Tuning a minibinder against a Spirochaetota phosphoribosyltransferase domain

The surface covered by this binder lay where a helix of the target ran beside a stretch of strand and loop. The helix offered acidic and small polar side chains, while the strand offered aromatic and basic residues and accessible backbone groups. The target was a phosphoribosyltransferase domain-containing protein from Spirochaetota, possibly just one domain of it, and the binder was a helical miniprotein of 70 residues.

Target sequence: MEKYYVSYNRIHSTMKDLAEQVKASGFEPDYIVAIGTGGFIPARMLKTNINRPILTVGIAYYDLNDNLMDHPHIIQWIDDADAKLKGKKLLLVDEVDDSRATIGYCLETLLTHNPEEIAVVVVHNKDKEKRGAIPPQVKRYFAGETMEDKWICYPWDADDILEHDKNC

Starting binder: SDYEDYLEAARQIMEYIRAKEKELRELRAEAKRRGGSGALLEEIEAVERQIRQAKINALYPVEAARELQQ

The two are predicted to dock like this:
């Protein structure tokens, strides 16, 4: 599978642009919700220009042997989520919308807490058949880049950042 | 209504796109004046990608509104 390398600088610029698009759309989140771990650095970069608290959730889509599972699992959720999220506007952030299974599951779970509105930001959206779905209540979806289904090499996964950057 | 909200979201993103297109024109004019440095050309390419993707993002509310009518 062809590899697609992305630098920290390109991700930083992409997240600044996404924050500008979110603001331009008139969506004013109360919370940023980061899907860990891939969403943590993108969410932190967003916060520079959308200065709202970051809440984190942990969701896994594979078993202990790295086999792809048929469904995601919650590892960690938001404490007192019903009281904290009711009537709130949420900006859900992940690094990649691959099969959409993780994002879709997270959106459905967040909706059970009766937020006012949820919007989605991803750094990359893979242009492929999706196994998951975005609920129709979600009015806004912002991708930094829509791309072919390639193996994305993010800089936070690199052992050697200098060697990583040579491939960008 | 939800439909009207979706259309307004798309319109607001289109205003953002127009502003980025102006930025792109300014960068291209600067590149012509200075002969185009590597950093400037990379910035132009980045803005081109941003405009392309923002147009795709603007279509999402329209597609969602269409599905609600089914």
């Amino acid at each position: 599978m062809e590899k697609y390398y992305v630098s920290y600088n390109r991700i930083h610029s992409t997240m600044k642009d996404l924050a500008e698009q979110v603001k331009a759309s008139g969506f004013e989140p109360d919370y940023i919700v980061a899907i860990g771990t891939g969403g943590f650095i993108p969410a932190r970069m967003l916060k520079t220009n959308i200065n709202r608290p970051i809440l984190t959730v942990g969701i896994a889509y594979y078993d202990l042997n790295d086999n792809l599972m048929d469904h995601p699992h919650i590892i960690q959720w938001i404490d007192d989520a019903d009281a904290k999220l009711k009537g709130k506007k949420l900006l859900l952030v992940d690094e990649v919308d691959d099969s959409r299974a993780t994002i879709g599951y997270c959106l459905e779970t967040l909706l059970t807490h009766n937020p006012e509105e949820i919007a989605v930001v991803v750094v990359h959206n893979k242009d492929k058949e999706k196994r998951g779905a975005i609920p129709p209540q979600v009015k806004r979806y912002f991708a930094g880049e829509t791309m072919e289904d390639k193996w994305i090499c993010y800089p936070w996964d690199a052992d050697d950042i200098l060697e990583h950057d040579k491939n960008c | 209504s939800d439909y009207e909200d979706y259309l307004e979201a798309a319109r607001q993103i289109m205003e953002y796109i127009r502003a980025k297109e102006k930025e792109l024109r300014e960068l291209r004019a600067e590149a012509k004046r200075r002969g185009g440095s590597g950093a400037l050309l990379e910035e132009i390419e980045a803005v081109e990608r941003q405009i392309r993707q923002a147009k795709i993002n603007a279509l999402y509310p329209v597609e969602a509104a269409r599905e609600l009518q089914q």

All structures and outcomes here were computed, and none was checked by experiment. Each step changed the best design so far, called the parent, and every changed residue belonged to the binder.

The first step was Q12→D/Q53→D/I56→T. Q12 rested on target S25, and I56 grazed target T146. Q53 lay along target A143 to T146, hydrogen bonding to the backbone at both ends and to the T146 side chain. The variant's predicted affinity decreased sharply. It could not be placed reliably on the target, perhaps because aspartate at 53 was too short for those bonds and brought a negative charge near target E145.

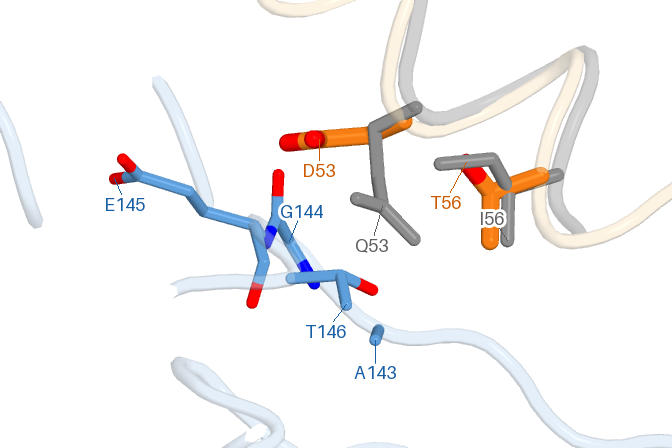
Q53→D/I56→T laid onto the parent's pose, with old side chains gray, new ones orange and target A143 to T146 blue. The close-ups each come from a single predicted structure, whose polar contacts are dashed; the discussion ignores those that don't recur across predictions.

A9→Y/P61→Y enlarged residues that lightly touched target R140 and K139, respectively. The pair was predicted to be strongly unfavorable. No dependable binding mode emerged. A tyrosine may have lacked room, but this step could not show at which position.

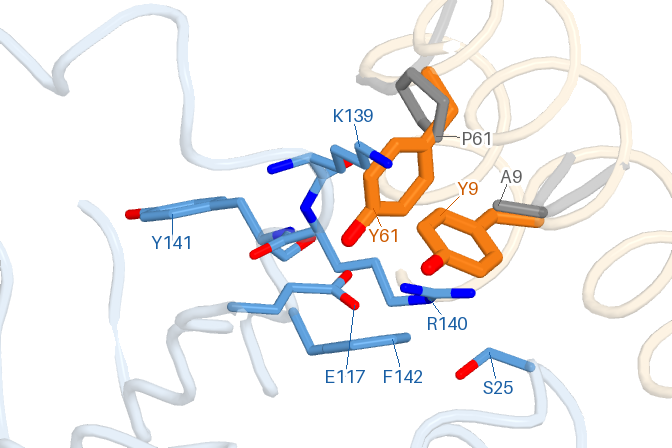
A9→Y/P61→Y overlaid on the parent near target S25, E117 and K139 to F142.

Next came Y16→H/Q53→T/N57→V. Y16 hydrogen bonded to target D17 and lay against E20, Q21 and A24. Q53 and N57 both bonded to the backbone of target A143, and N57 also to target Q21. Versus the parent, the variant was predicted to bind far worse. Its placement was uncertain, plausibly because short, branched side chains could not replace the bonds made by the amides.

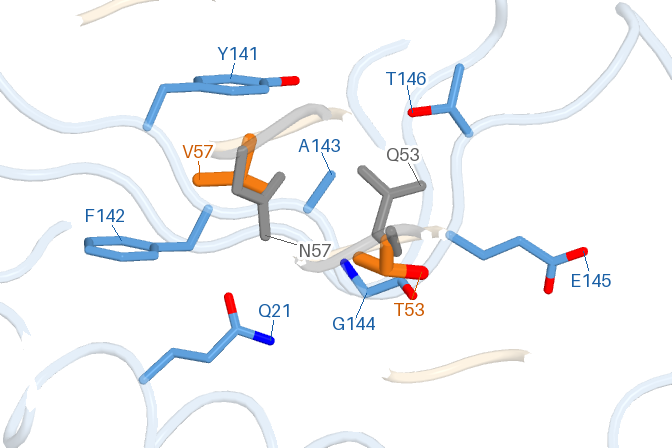
Q53→T/N57→V overlaid on the parent beside target Q21 and Y141 to T146.

Y16→D/R49→V replaced the same tyrosine and an arginine close to the like-charged target R10. The prediction was greatly reduced binding, with no trustworthy complex. Any relief of repulsion at 49 was probably outweighed by putting an acid beside target D17 and E20.

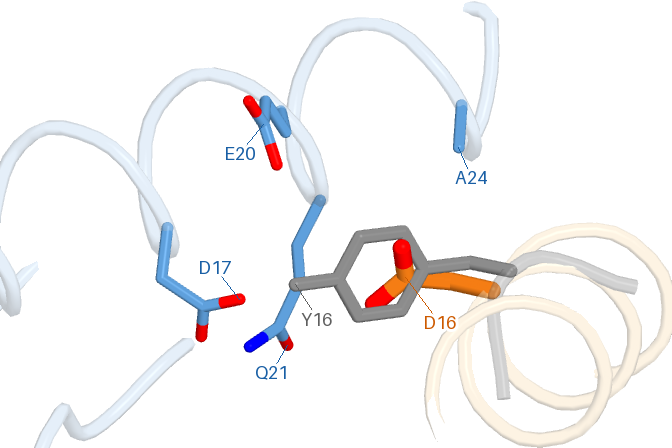
Y16→D overlaid on the parent facing target D17, E20, Q21 and A24.

In A54→S/Y60→Q, the alanine had just reached target Q21, while the tyrosine had leaned on target I134, K139, R140 and Y141. Predicted affinity decreased, and the starting design remained the parent. The variant's position was unresolved, though losing the broad aromatic surface was a reasonable explanation.

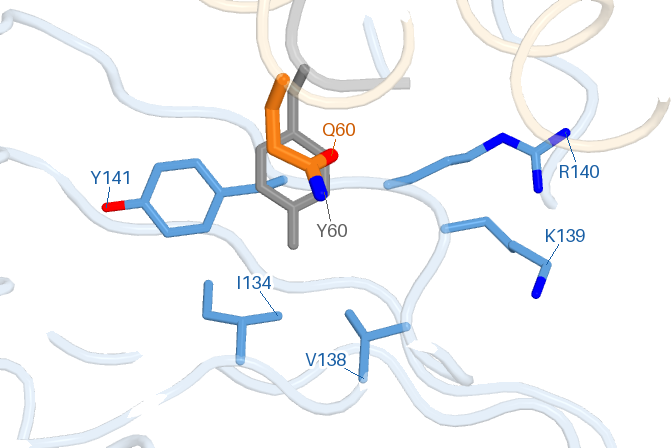
Y60→Q among target I134 and V138 to Y141.

Q12→G/Y16→R/A19→R altered the binder's first helix, where Q12 met target S25, Y16 bonded to target D17, and A19 had no lasting contact. The combination was computed to be favorable and became the parent. R16 formed salt bridges with target D17 and E20 and lay against E20 and A24. G12 only brushed target A24, and R19 found no steady partner. Matching a positive charge to the acidic patch was the likeliest benefit, although no change was tested alone.

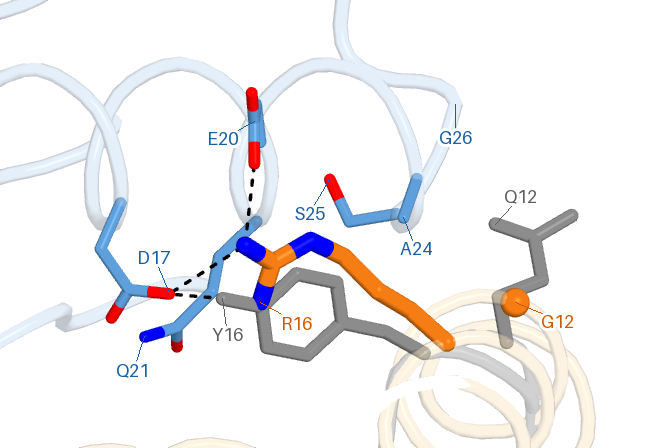
Q12→G/Y16→R along target D17, E20, Q21, A24 and S25.

E8→R/P61→Y changed a glutamate with no stable target contact and the proline that grazed target K139. Versus the parent, this design was predicted to bind better, and it was carried forward. Y61 settled against target R140 and F142 and hydrogen bonded to the backbone of target Y141, while R8 just reached target S25. Binder D2 gained a salt bridge with target K139 and binder A9 met target S25, though binder I13 and N57 lost contact with target F142. The ring probably used surface that proline could not reach, which cast suspicion on A9→Y in the earlier pairing.

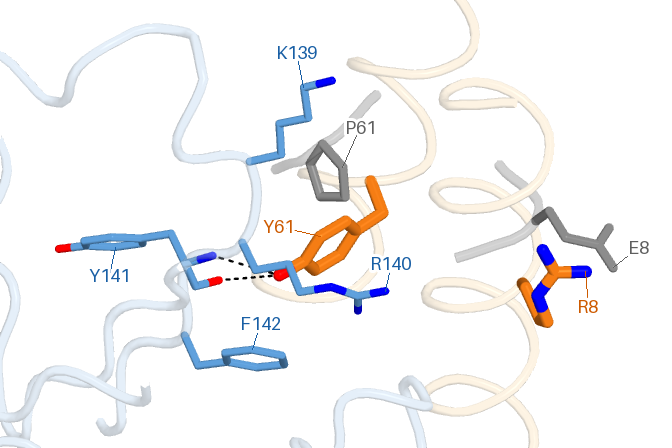
E8→R/P61→Y with target K139 to F142.

A9→Q/R16→Y/Y60→F involved A9 on target S25, R16 at the acidic patch and Y60 on target Y141. The prediction was much weaker binding, without a reliable pose. Giving up the salt bridges likely contributed, and glutamine may have crowded position 9.

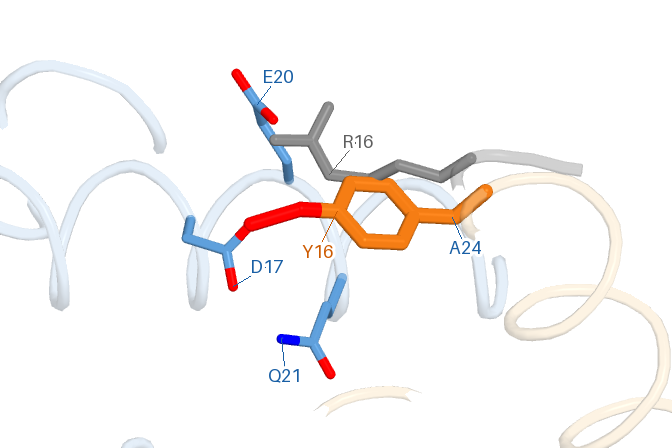
R16→Y beside target D17, E20, Q21 and A24.

I13→M/Y60→K replaced residues resting on target S25 and Y141, respectively. Modelled affinity fell steeply, and the binder had no well-defined position. Both new side chains were flexible, and lysine may also have been unwelcome near the basic target K139 and R140.

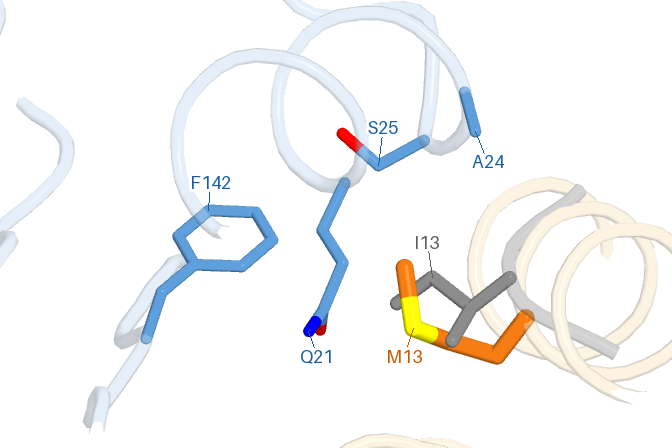
I13→M overlaid on the parent near target Q21, A24, S25 and F142.

Q50→N/L59→Q shortened an amide that hydrogen bonded to target S13 and touched target D17, and replaced a leucine with no steady target contact. The pair was predicted to be favorable and became the parent. N50 kept the same partners, Q59 stayed off the interface, and binder R16 lost a contact with target Q21. The contacts did not explain the gain.

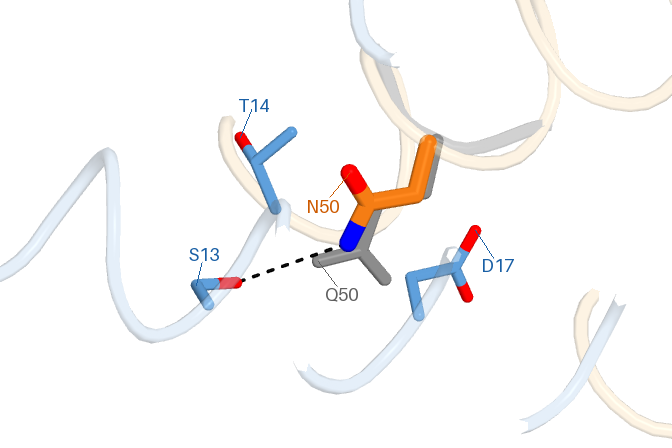
Q50→N next to target S13, T14 and D17.

In D2→Y/Y61→V, the aspartate had formed a salt bridge with target K139, and the tyrosine had engaged target R140 to F142. Versus the parent, the variant was expected to bind far worse. Y2 found no lasting partner, and V61 only skimmed target K139 and R140. Binder Y6 gained contacts with target E117 and R140, and binder N57 with target F142, but binder N50 and Q53 lost their hydrogen bonds to target S13 and A143. The disturbance thus seemed to spread well beyond the changed sites.

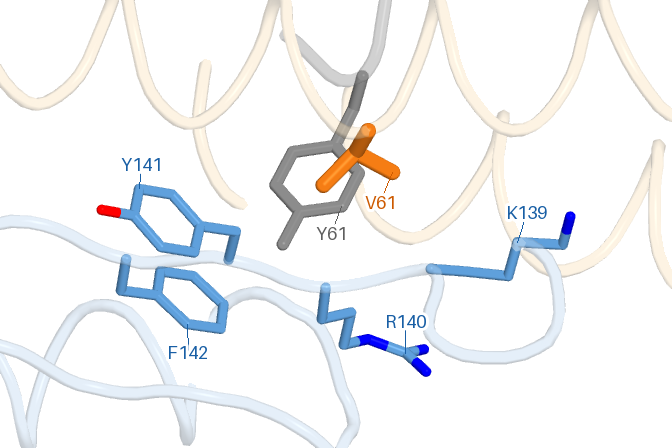
Y61→V against target K139 to F142.

I13→H/R49→Y/Y61→L changed residues lying against target S25, R10 and R140 to F142, respectively. The computed result was a large reduction in binding, with no credible placement. Leucine could not supply the side-chain hydrogen bond of tyrosine, which was one possible cause among these changes.

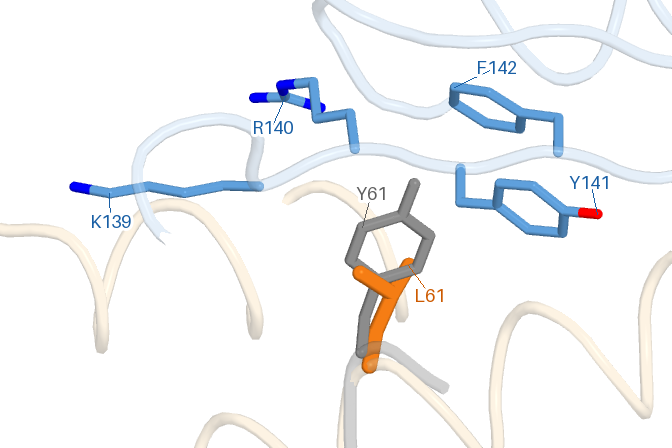
Y61→L overlaid on the parent beside target K139 to F142.

G12→E/N50→Q replaced the glycine that brushed target A24 and the asparagine bonded to target S13. Predicted affinity decreased greatly, and the arrangement of the complex was uncertain. Since earlier parents had accommodated Q50, suspicion fell more on E12, which added bulk and negative charge near an acidic target helix.

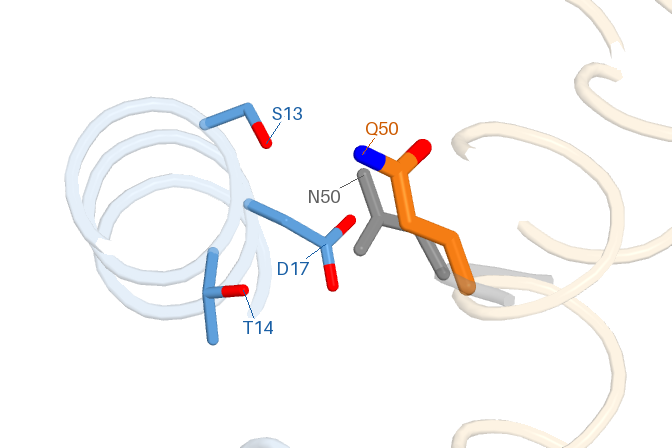
N50→Q near target S13, T14 and D17.

R49→E/N50→G/Q53→M altered the second helix where it met target R10, S13 and A143 to T146. The set was modelled as strongly unfavorable and gave no secure pose. Glutamate might have attracted target R10, but glycine and methionine lacked the hydrogen-bonding amides, and glycine may also have loosened the helix.

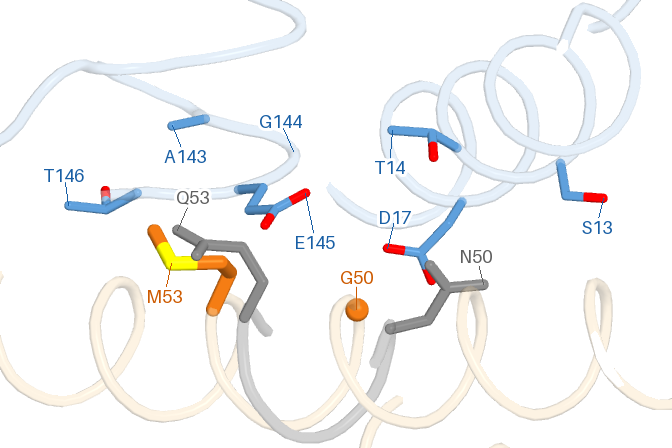
N50→G/Q53→M with target S13, T14, D17 and A143 to T146.

In I13→F/R16→E, the isoleucine had touched target S25, and the arginine had paired with target D17 and E20. Versus the parent, predicted binding was far worse. No reliable contacts could be read, but repulsion from those acids would fit the earlier result with aspartate at 16. The larger ring at 13 may have added crowding.

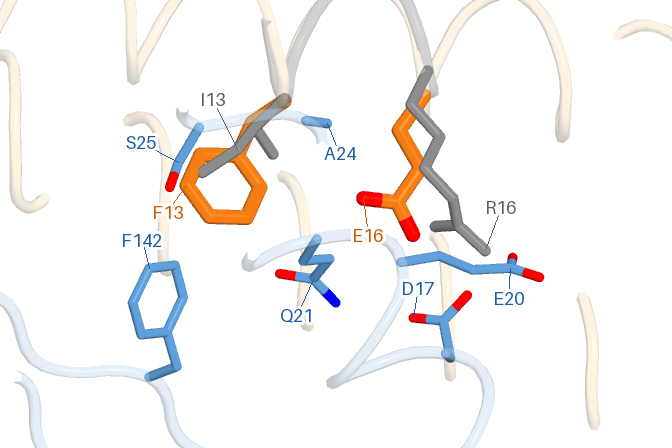
I13→F/R16→E overlaid on the parent near target D17, E20, S25 and F142.

R16→N/Q53→V exchanged the arginine at the acidic patch and the glutamine bonded to target A143 and T146. The prediction was a major loss of binding, with the binder's location left unclear. Asparagine had no charge and valine no polar side-chain group, so the hold on both helix and strand probably suffered.

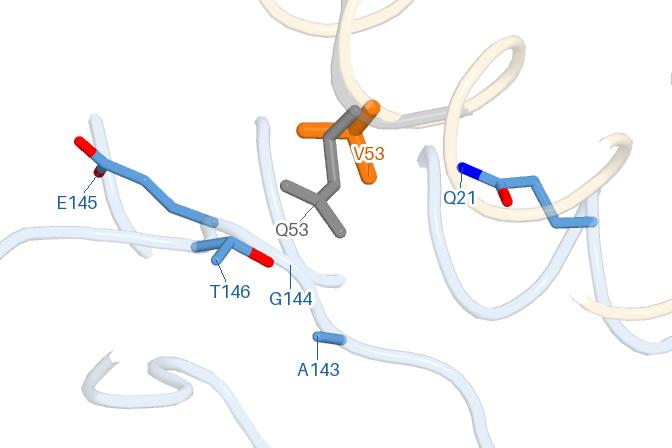
Q53→V overlaid on the parent beside target Q21 and A143 to T146.

R8→E/G12→Q/Y61→P restored starting residues. R8 and G12 had only grazed target S25 and A24, while Y61 had covered target R140 and F142. Computed affinity dropped sharply. E8 had no steady partner, Q12 bonded to the backbone of target G26, and P61 scarcely reached target K139. Binder N57 and Y60 gained contacts around the target strand, while binder D2 lost its packing against target K139 and binder N50 its bond to target S13. As with valine, the missing ring at 61 was the likeliest cause.

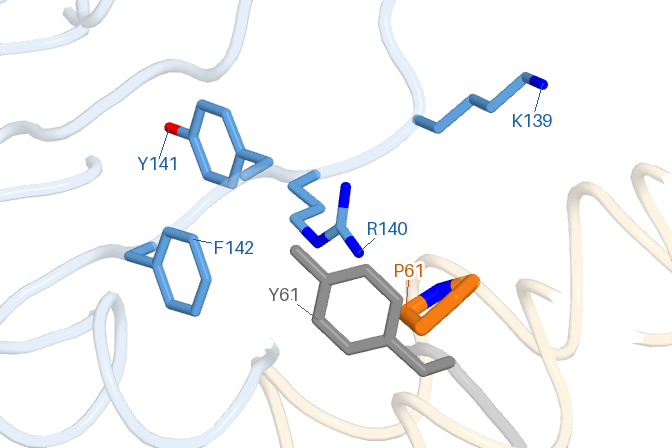
Y61→P beside target K139 to F142.

A9→Y/I56→P/Y60→A changed residues that rested on target S25, skimmed target T146 and lay against target Y141, respectively. The combination was predicted to be highly unfavorable, and no convincing complex formed in the model. Bulk at 9, a proline within the helix and loss of the ring at 60 could each have contributed.

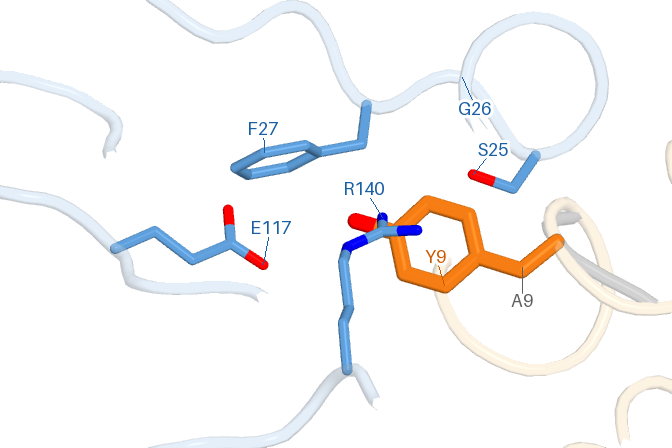
A9→Y overlaid on the parent among target S25, G26, F27, E117 and R140.

The best design overall carried E8→R/Q12→G/Y16→R/A19→R/Q50→N/L59→Q/P61→Y. It was predicted to bind far better than the start, and its interface was modelled with confidence.

Final binder: SDYEDYLRAARGIMERIRRKEKELRELRAEAKRRGGSGALLEEIEAVERNIRQAKINAQYYVEAARELQQ

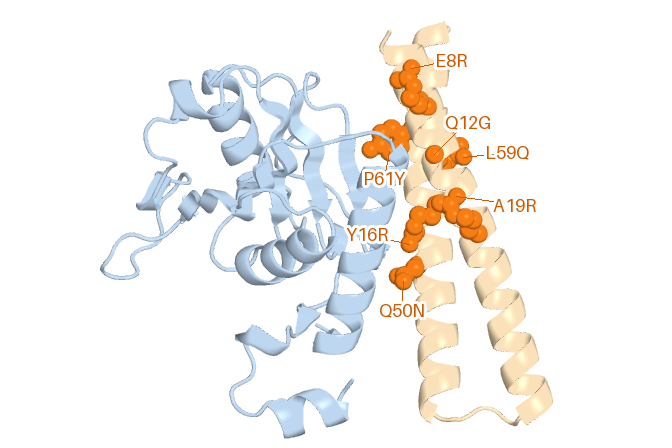
The final complex, with the target pale blue, the binder pale orange and side chains that differ from the start as orange spheres.

Along the target helix, the predictions favored a long, positive side chain at binder position 16 to pair with target D17 and E20, and an amide at 50 to bond with target S13. They favored small residues at 9, 12 and 54, with isoleucine at 13 against target S25. Along the target strand, they favored binder Q53 and N57 for hydrogen bonds to the backbone, tyrosines at 60 and 61 over target R140 to F142, and an acid at 2 for target K139, which binder Y6 also touched.

The predictions disfavored designs with acids at 12 or 16, bulk at 9, replacements for I13, Q53 or N57, loss of the tyrosine at 60 or 61, or proline at 56. Because every step combined changes, these preferences remained inferences, best supported where several variants agreed, as at 16, 53 and 61.